# Minibinder variants against a SHOCT domain-containing protein

The target is a SHOCT domain-containing protein from *Aetokthonos hydrillicola*.

Target sequence: MLFGLIACGTLFGAIAYFRHFHKEKMRVQKRYKEIMDGSPASDCELMELIGSGQLSNDQIEEIFKLVSEDVGGLSL

Starting binder: PSRLGRLARLLRPMAKRILRRKRAAGKADPRLVAELRRSDRRLKAAADAADDNNPDEMAEVDRLIQEFYDILMQILNN

Co-folded model of the target and the binder:
């Protein structure tokens, strides 16, 4: 009886965490797709997406290509 | 491990674009730009010297990437 209650509490905690993580990932992925389809994004928004940790290697590479094409060979 | 490489490759072009736009708007704080340049030099040196199999050296690279990102965010918010 008591072990069933503890297992249920742990399961609900894991489900809540997974839903939050999944929701955040879906939001970031949706925004990435919109930007690749031509939606404008500020430098601040791009930096936040980059820092989110939710983008794949290929997605970061595509952002790299967009930004590098824009700046060319500029120096800091 | 691959996250560090991805961030380092992207952050420098982002910094170039952000600085271009901030300078054009007259909002490039010279103290923050100098900090960013110092951080870029340290990051480049640390990344060039780091052994992929040495966790202490890779942790230092990660710390310097976080520092570079933080300075860039300060420039953006200026």
């Amino acid at each position: 009886m008591l072990f069933g209650l503890i297992a249920c509490g742990t399961l609900f905690g894991a489900i809540a965490y997974f839903r939050h993580f999944h929701k955040e990932k879906m939001r970031v992925q949706k925004r990435y797709k919109e930007i690749m389809d031509g939606s404008p994004a500020s430098d601040c928004e791009l930096m936040e997406l980059i820092g989110s940790g939710q983008l794949s290697n290929d997605q970061i590479e595509e952002i790299f290509k967009l930004v590098s094409e824009d700046v060319g060979g500029l120096s800091l | 491990p691959s996250r560090l490489g991805r961030l380092a490759r992207l952050l420098r072009p982002m910094a170039k674009r952000i600085l271009r736009r901030k300078r054009a708007a007259g909002k490039a704080d010279p103290r923050l730009v100098a900090e960013l340049r110092r951080s870029d030099r340290r990051l480049k040196a640390a990344a060039d010297a780091a052994d992929d199999n040495n966790p202490d050296e890779m942790a230092e690279v990660d710390r310097l990437i976080q520092e570079f990102y933080d300075i860039l965010m300060q420039i953006l918010n200026n």

All structures and binding outcomes here are predictions from modeled interfaces, not measurements.

## p.Arg9Pro and p.Arg21Tyr

Together, p.Arg9Pro and p.Arg21Tyr are predicted to be highly unfavorable for binding. In the parent, binder Arg9 forms a salt bridge with target Glu61, and Arg21 with target Asp43 and Asp70. The variant cannot be docked reliably. Proline may distort the first helix, or tyrosine may fit poorly between the aspartates.

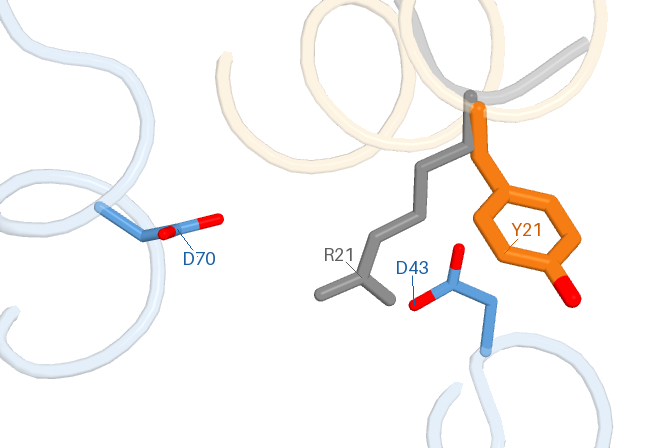
p.Arg21Tyr overlaid on the parent's pose near target Asp43 and Asp70, with the old side chain gray, the new one orange and target residues blue. These views use one predicted model apiece and draw its polar contacts as dashes; the description keeps to bonds found in a majority of the models.

## p.Arg17Leu

Our model suggests that p.Arg17Leu severely hinders recognition of the target. Binder Arg17 pairs with target Asp43 and Asp70 while lying against Val67 and Val71. Leucine offers hydrocarbon but no charge, and no dependable pose emerges, suggesting that this acidic site needs a positive partner.

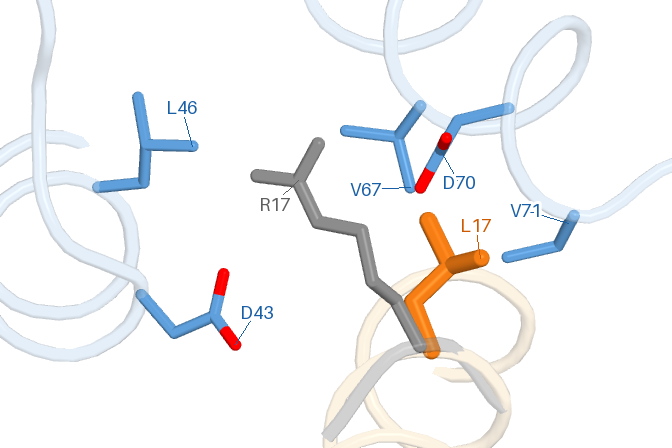
p.Arg17Leu overlaid on the parent's pose near target Asp43, Val67, Asp70 and Val71.

## p.Arg3Tyr and p.Leu76Lys

Think of p.Arg3Tyr with p.Leu76Lys as a major downgrade to predicted binding. In the parent, binder Arg3 rests on target Gly53, and binder Leu76 covers target Asp43, Cys44 and Met47. The variant's placement is uncertain. A charge beside Met47 could be costly, although the tyrosine may also contribute.

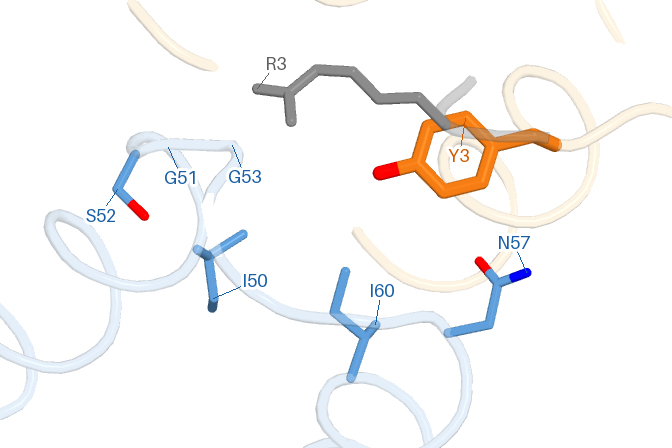
p.Arg3Tyr overlaid on the parent's pose near target Gly53, Asn57 and Ile60.

## p.Arg9Lys and p.Arg17Glu

The combination of p.Arg9Lys and p.Arg17Glu is computed to be unfavorable for binding. The binder docks differently: Lys9 grazes target Met47 instead of pairing with Glu61, and Glu17 lies against target Ile60, without Arg17's salt bridges. Repulsion by target Asp43 and Asp70 is a plausible cause, though neither mutation is isolated here.

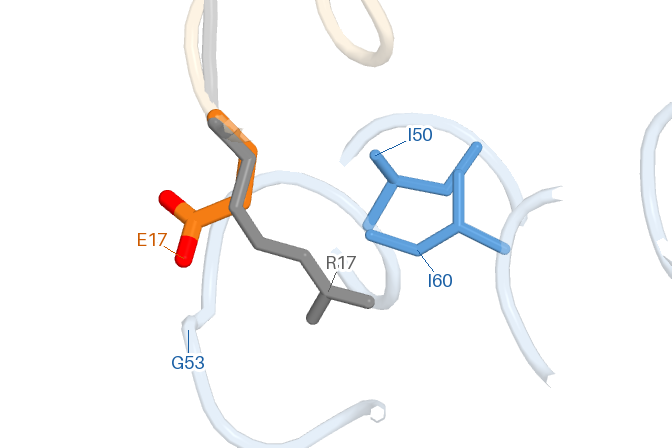
p.Arg17Glu, with the parent overlaid on the new pose, near target Ile50, Gly53 and Ile60.

## p.Leu10Glu and p.Arg17Glu

Our model suggests that p.Leu10Glu with p.Arg17Glu greatly hinders recognition. Binder Leu10 normally sits among target Ile50, Ile60, Ile63 and Phe64. Keeping that pose would bury one carboxylate in this hydrophobic patch and put another beside target Asp43 and Asp70, which may explain why no convincing complex is found.

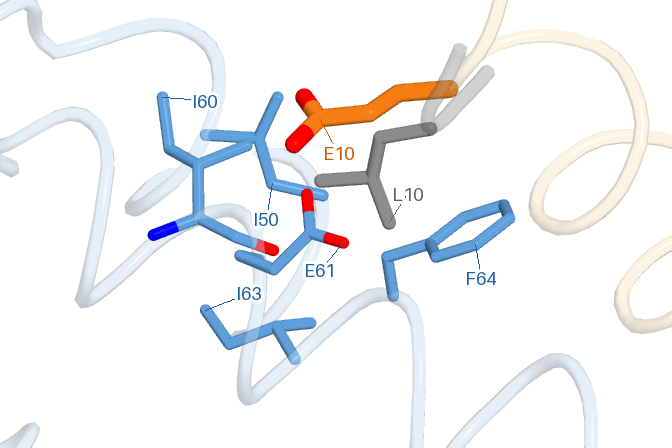
p.Leu10Glu overlaid on the parent's pose near target Ile50, Ile60, Ile63 and Phe64.

## p.Arg9Ile

Think of p.Arg9Ile as a neutral mutation for predicted binding. Binder position 9 gives up its salt bridge to target Glu61 and leans on target Phe64. Either the nonpolar contact compensates or the bridge contributes little. The parent is retained.

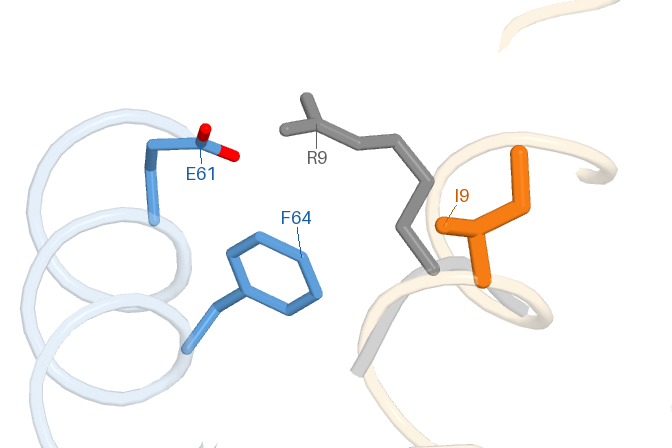
p.Arg9Ile beside target Glu61 and Phe64.

## p.Gly5Ala and p.Arg37Lys

Together, p.Gly5Ala and p.Arg37Lys are predicted to be favorable for binding, and this variant becomes the parent. Binder position 5 has no persistent target contact before or after. Arg37's hydrogen bond to the backbone of target Leu76 gives way to a glancing contact from lysine, and binder Leu7 shifts from target Ile50 to Ile60. Alanine may steady the first helix, but the gain cannot be assigned to either mutation.

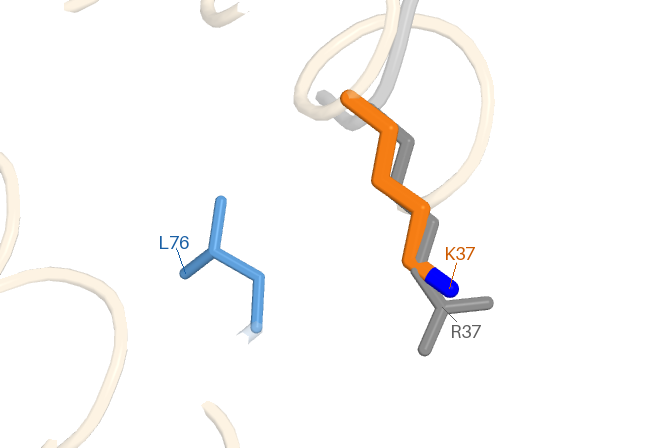
p.Arg37Lys beside target Leu76.

## p.Tyr69Gln

Our model suggests that p.Tyr69Gln hinders recognition. Binder Tyr69, in the third helix, hydrogen-bonds to the backbone of target Met47 and covers Met47 and Gly51. Glutamine keeps only the packing against Met47, and binder Leu76 loses touch with that methionine. The ring's reach and flat surface probably suit this site better.

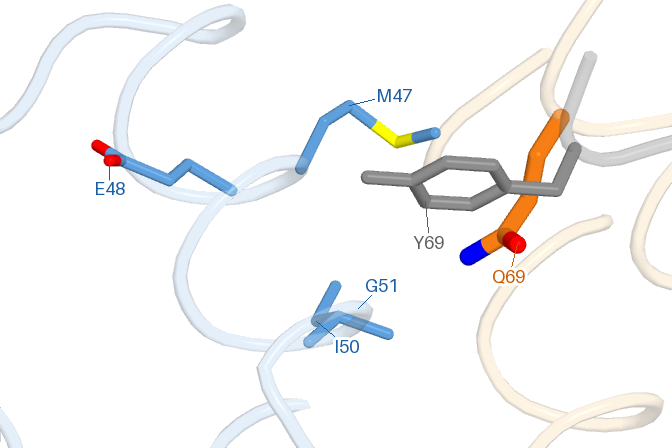
p.Tyr69Gln beside target Met47, Ile50 and Gly51.

## p.Leu11Tyr and p.Leu76Ile

Think of p.Leu11Tyr with p.Leu76Ile as a steep downgrade to modeled binding. Binder Tyr11 reaches beyond target Met47 to Ile50 and Phe64, while binder Ile76 keeps target Cys44 and Met47 but loses Asp43. Binder Leu10 leaves target Ile50, and Arg3 and Arg6 lose contacts with target Leu55 and Asn57, respectively. The larger ring may displace its neighbors, though isoleucine could share responsibility.

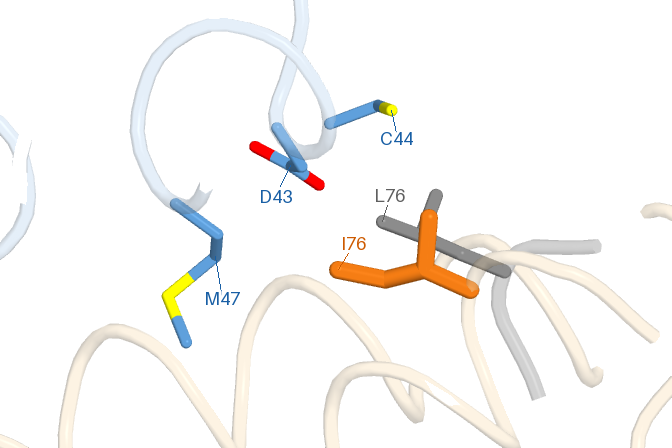
p.Leu76Ile in the binder, beside target Asp43, Cys44 and Met47.

## p.Lys37Glu

The mutation p.Lys37Glu is expected to be highly unfavorable for binding. The light contact between binder Lys37, in the second helix, and target Leu76 disappears. Binder Arg3 and Lys16 also lose hydrogen bonds to the target backbone, and Met14 loses target Ile50. Because Leu76 ends the modeled target chain, its terminal carboxylate may repel glutamate.

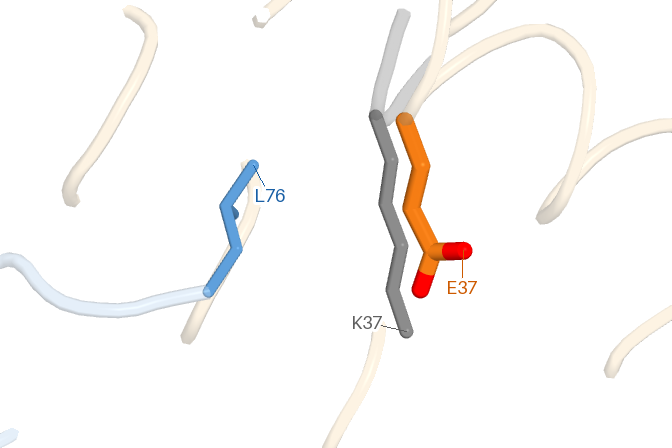
p.Lys37Glu near target Leu76.

## p.Arg20Lys and p.Asp40Leu

Our model suggests that p.Arg20Lys with p.Asp40Leu strongly hinders recognition. In the parent, binder Arg20 forms a salt bridge with target Asp70, and Asp40 touches target Leu76. The variant has no reliable pose. Lysine preserves charge but not arginine's hydrogen-bonding geometry, while leucine removes a charge from the second helix; either could matter.

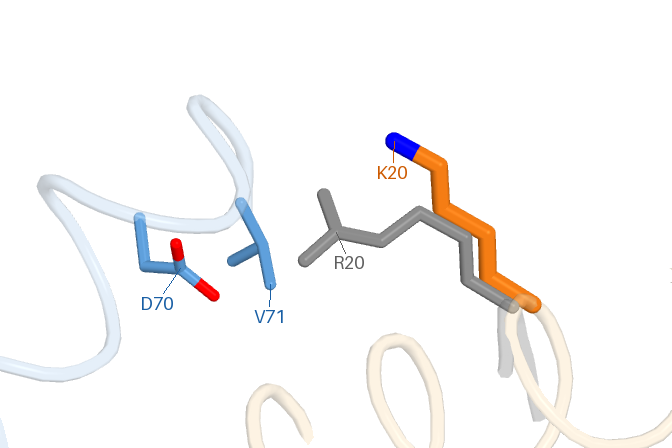
p.Arg20Lys near target Asp70 and Val71.

## p.Lys16Tyr and p.Arg23Asp

Think of p.Lys16Tyr with p.Arg23Asp as a downgrade to predicted binding. Like Lys16, binder Tyr16 lies along target Val71, Leu74, Ser75 and Leu76, but it hydrogen-bonds to the backbone of Ser75 and Leu76 instead of Leu74. Binder position 23 loses its faint contact with target Leu76, while Phe68 gains a contact there. The drop in positive charge near the target's C-terminus may explain the decline.

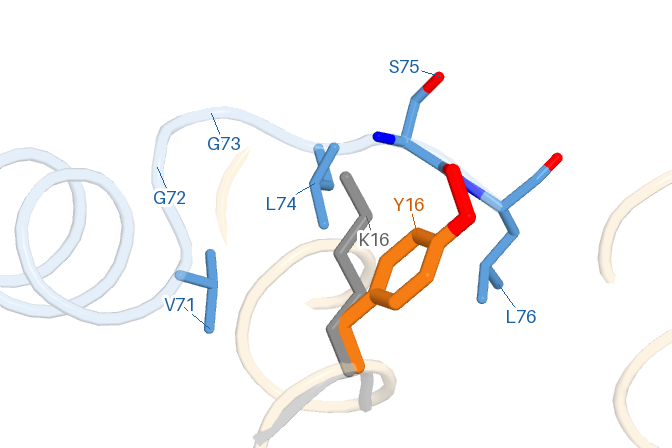
p.Lys16Tyr beside target Val71, Leu74, Ser75 and Leu76.

## p.Ala15Phe and p.Arg23His

Together, p.Ala15Phe and p.Arg23His are predicted to be very unfavorable for binding. Binder Ala15 and Arg23 only brush target Leu76, yet the variant cannot be placed with confidence. Those slight contacts explain little; phenylalanine might crowd the site, or the loss of arginine's charge might matter.

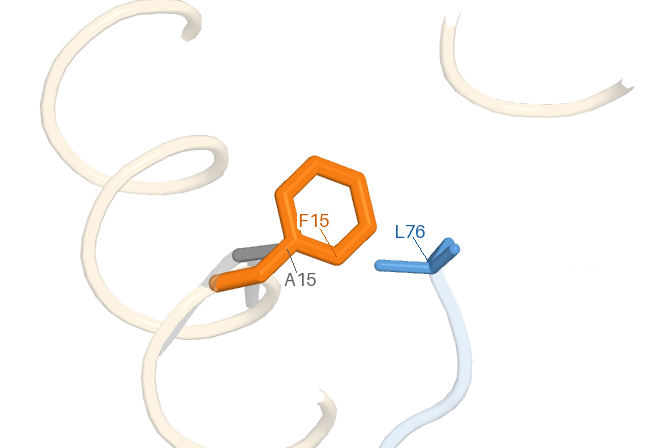
p.Ala15Phe overlaid on the parent's pose near target Leu76.

## p.Phe68His

Our model suggests that p.Phe68His enhances recognition, and it is carried forward. Neither side chain at this third-helix position contacts the target consistently. Elsewhere, binder Arg3 gains a hydrogen bond to target Asn57, and Arg17 gains packing against target Val67. The effect appears indirect, and the contacts do not reveal its mechanism.

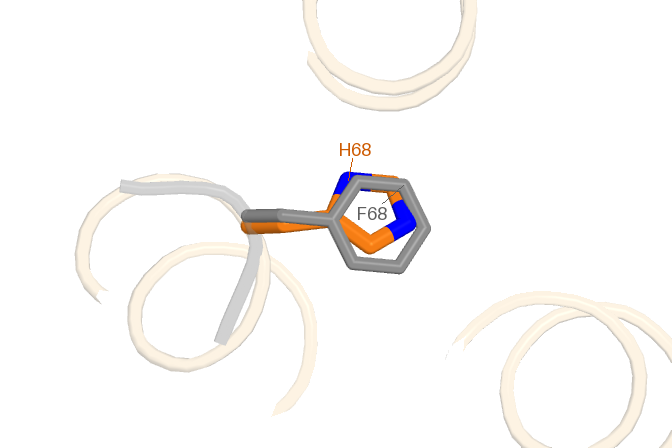
p.Phe68His, with no target residue close enough to be drawn.

## p.Pro13Ala and p.Lys22Ala

Think of p.Pro13Ala with p.Lys22Ala as an upgrade to predicted binding; both enter the parent. Binder Ala13 keeps proline's contacts with target Phe64 and Val67, and position 22 remains off the interface. Other contacts shift both ways: binder Met14 gains target Asp43, for example, while Lys16 and Arg23 lose contacts with target Leu76. Replacing proline may regularize the first helix, although its contribution is not isolated.

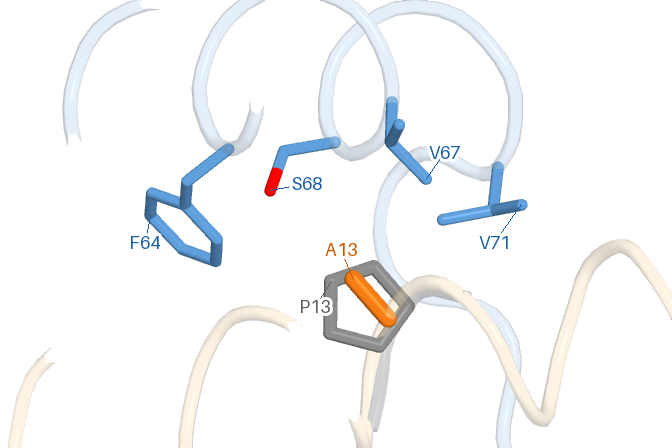
p.Pro13Ala beside target Phe64, Val67, Ser68 and Val71.

## p.Arg9Lys

Alone, p.Arg9Lys is computed to be neutral for binding and is not retained. Binder Lys9 reproduces arginine's salt bridge to target Glu61 and its contact with Phe64. This tolerance, albeit in a later parent, points to p.Arg17Glu as the likelier cause of the altered pose when the two are combined.

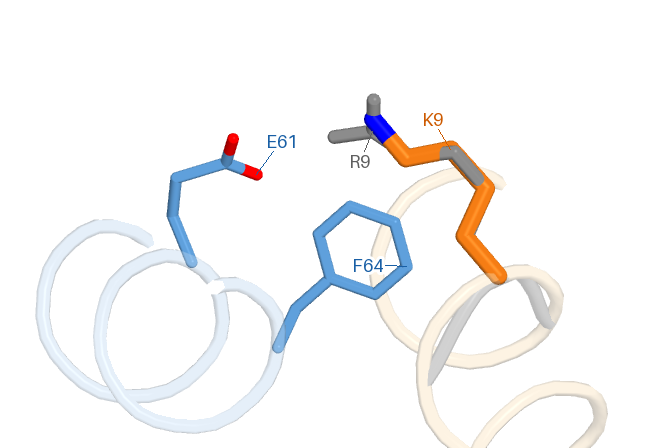
p.Arg9Lys beside target Glu61 and Phe64.

## p.Leu11Ile and p.Arg21Thr

Our model suggests that p.Leu11Ile with p.Arg21Thr does not appreciably affect recognition, so the parent stands. Binder Ile11 still meets target Met47. Thr21 only skims target Asp43, losing the salt bridges to Asp43 and Asp70. Binder Arg17 and Arg20 may supply enough positive charge to make those bridges dispensable.

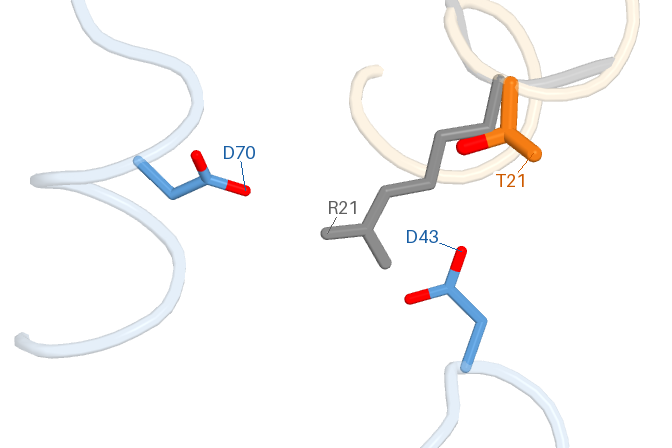
p.Arg21Thr near target Asp43 and Asp70.

## Best design and target preferences

The best design carries p.Gly5Ala, p.Pro13Ala, p.Lys22Ala, p.Arg37Lys and p.Phe68His. It is predicted to bind far better than the starting binder, with a confidently modeled interface.

Final binder: PSRLARLARLLRAMAKRILRRARAAGKADPRLVAELKRSDRRLKAAADAADDNNPDEMAEVDRLIQEHYDILMQILNN

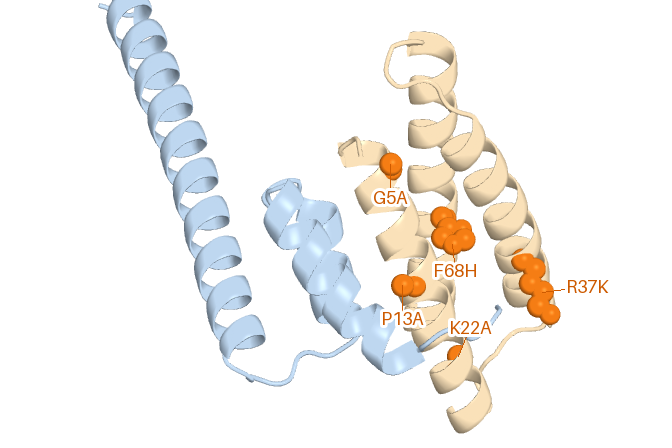
The final complex, with the target pale blue, the binder pale orange and side chains that differ from the start shown as orange spheres.

The predictions favor a hydrophobic center bordered by positive charge. Binder Leu10 fills the patch formed by target Ile50, Ile60, Ile63 and Phe64. Binder Leu11, Met14, Ile18, Leu72, Met73 and Leu76 surround target Met47, where Tyr69 adds a ring and a hydrogen bond. Arginine is favored at binder position 17, facing target Asp43 and Asp70, and probably at position 20. The target's C-terminal tail appears to prefer basic residues at binder position 37, and perhaps at 16 and 23.

Binder position 9 accepts arginine, lysine or isoleucine, and the salt bridges from position 21 appear optional. The predicted gains come with alanines in the first helix, lysine at 37 and histidine at 68, with little added contact from those side chains.

The predictions argue against removing the positive charge at binder position 17, placing glutamate at 37 or replacing Tyr69 with glutamine. With less certainty, because these mutations occur only in pairs, they also disfavor charges at 10 and 76, bulky rings at 11 and 15, and proline within the first helix.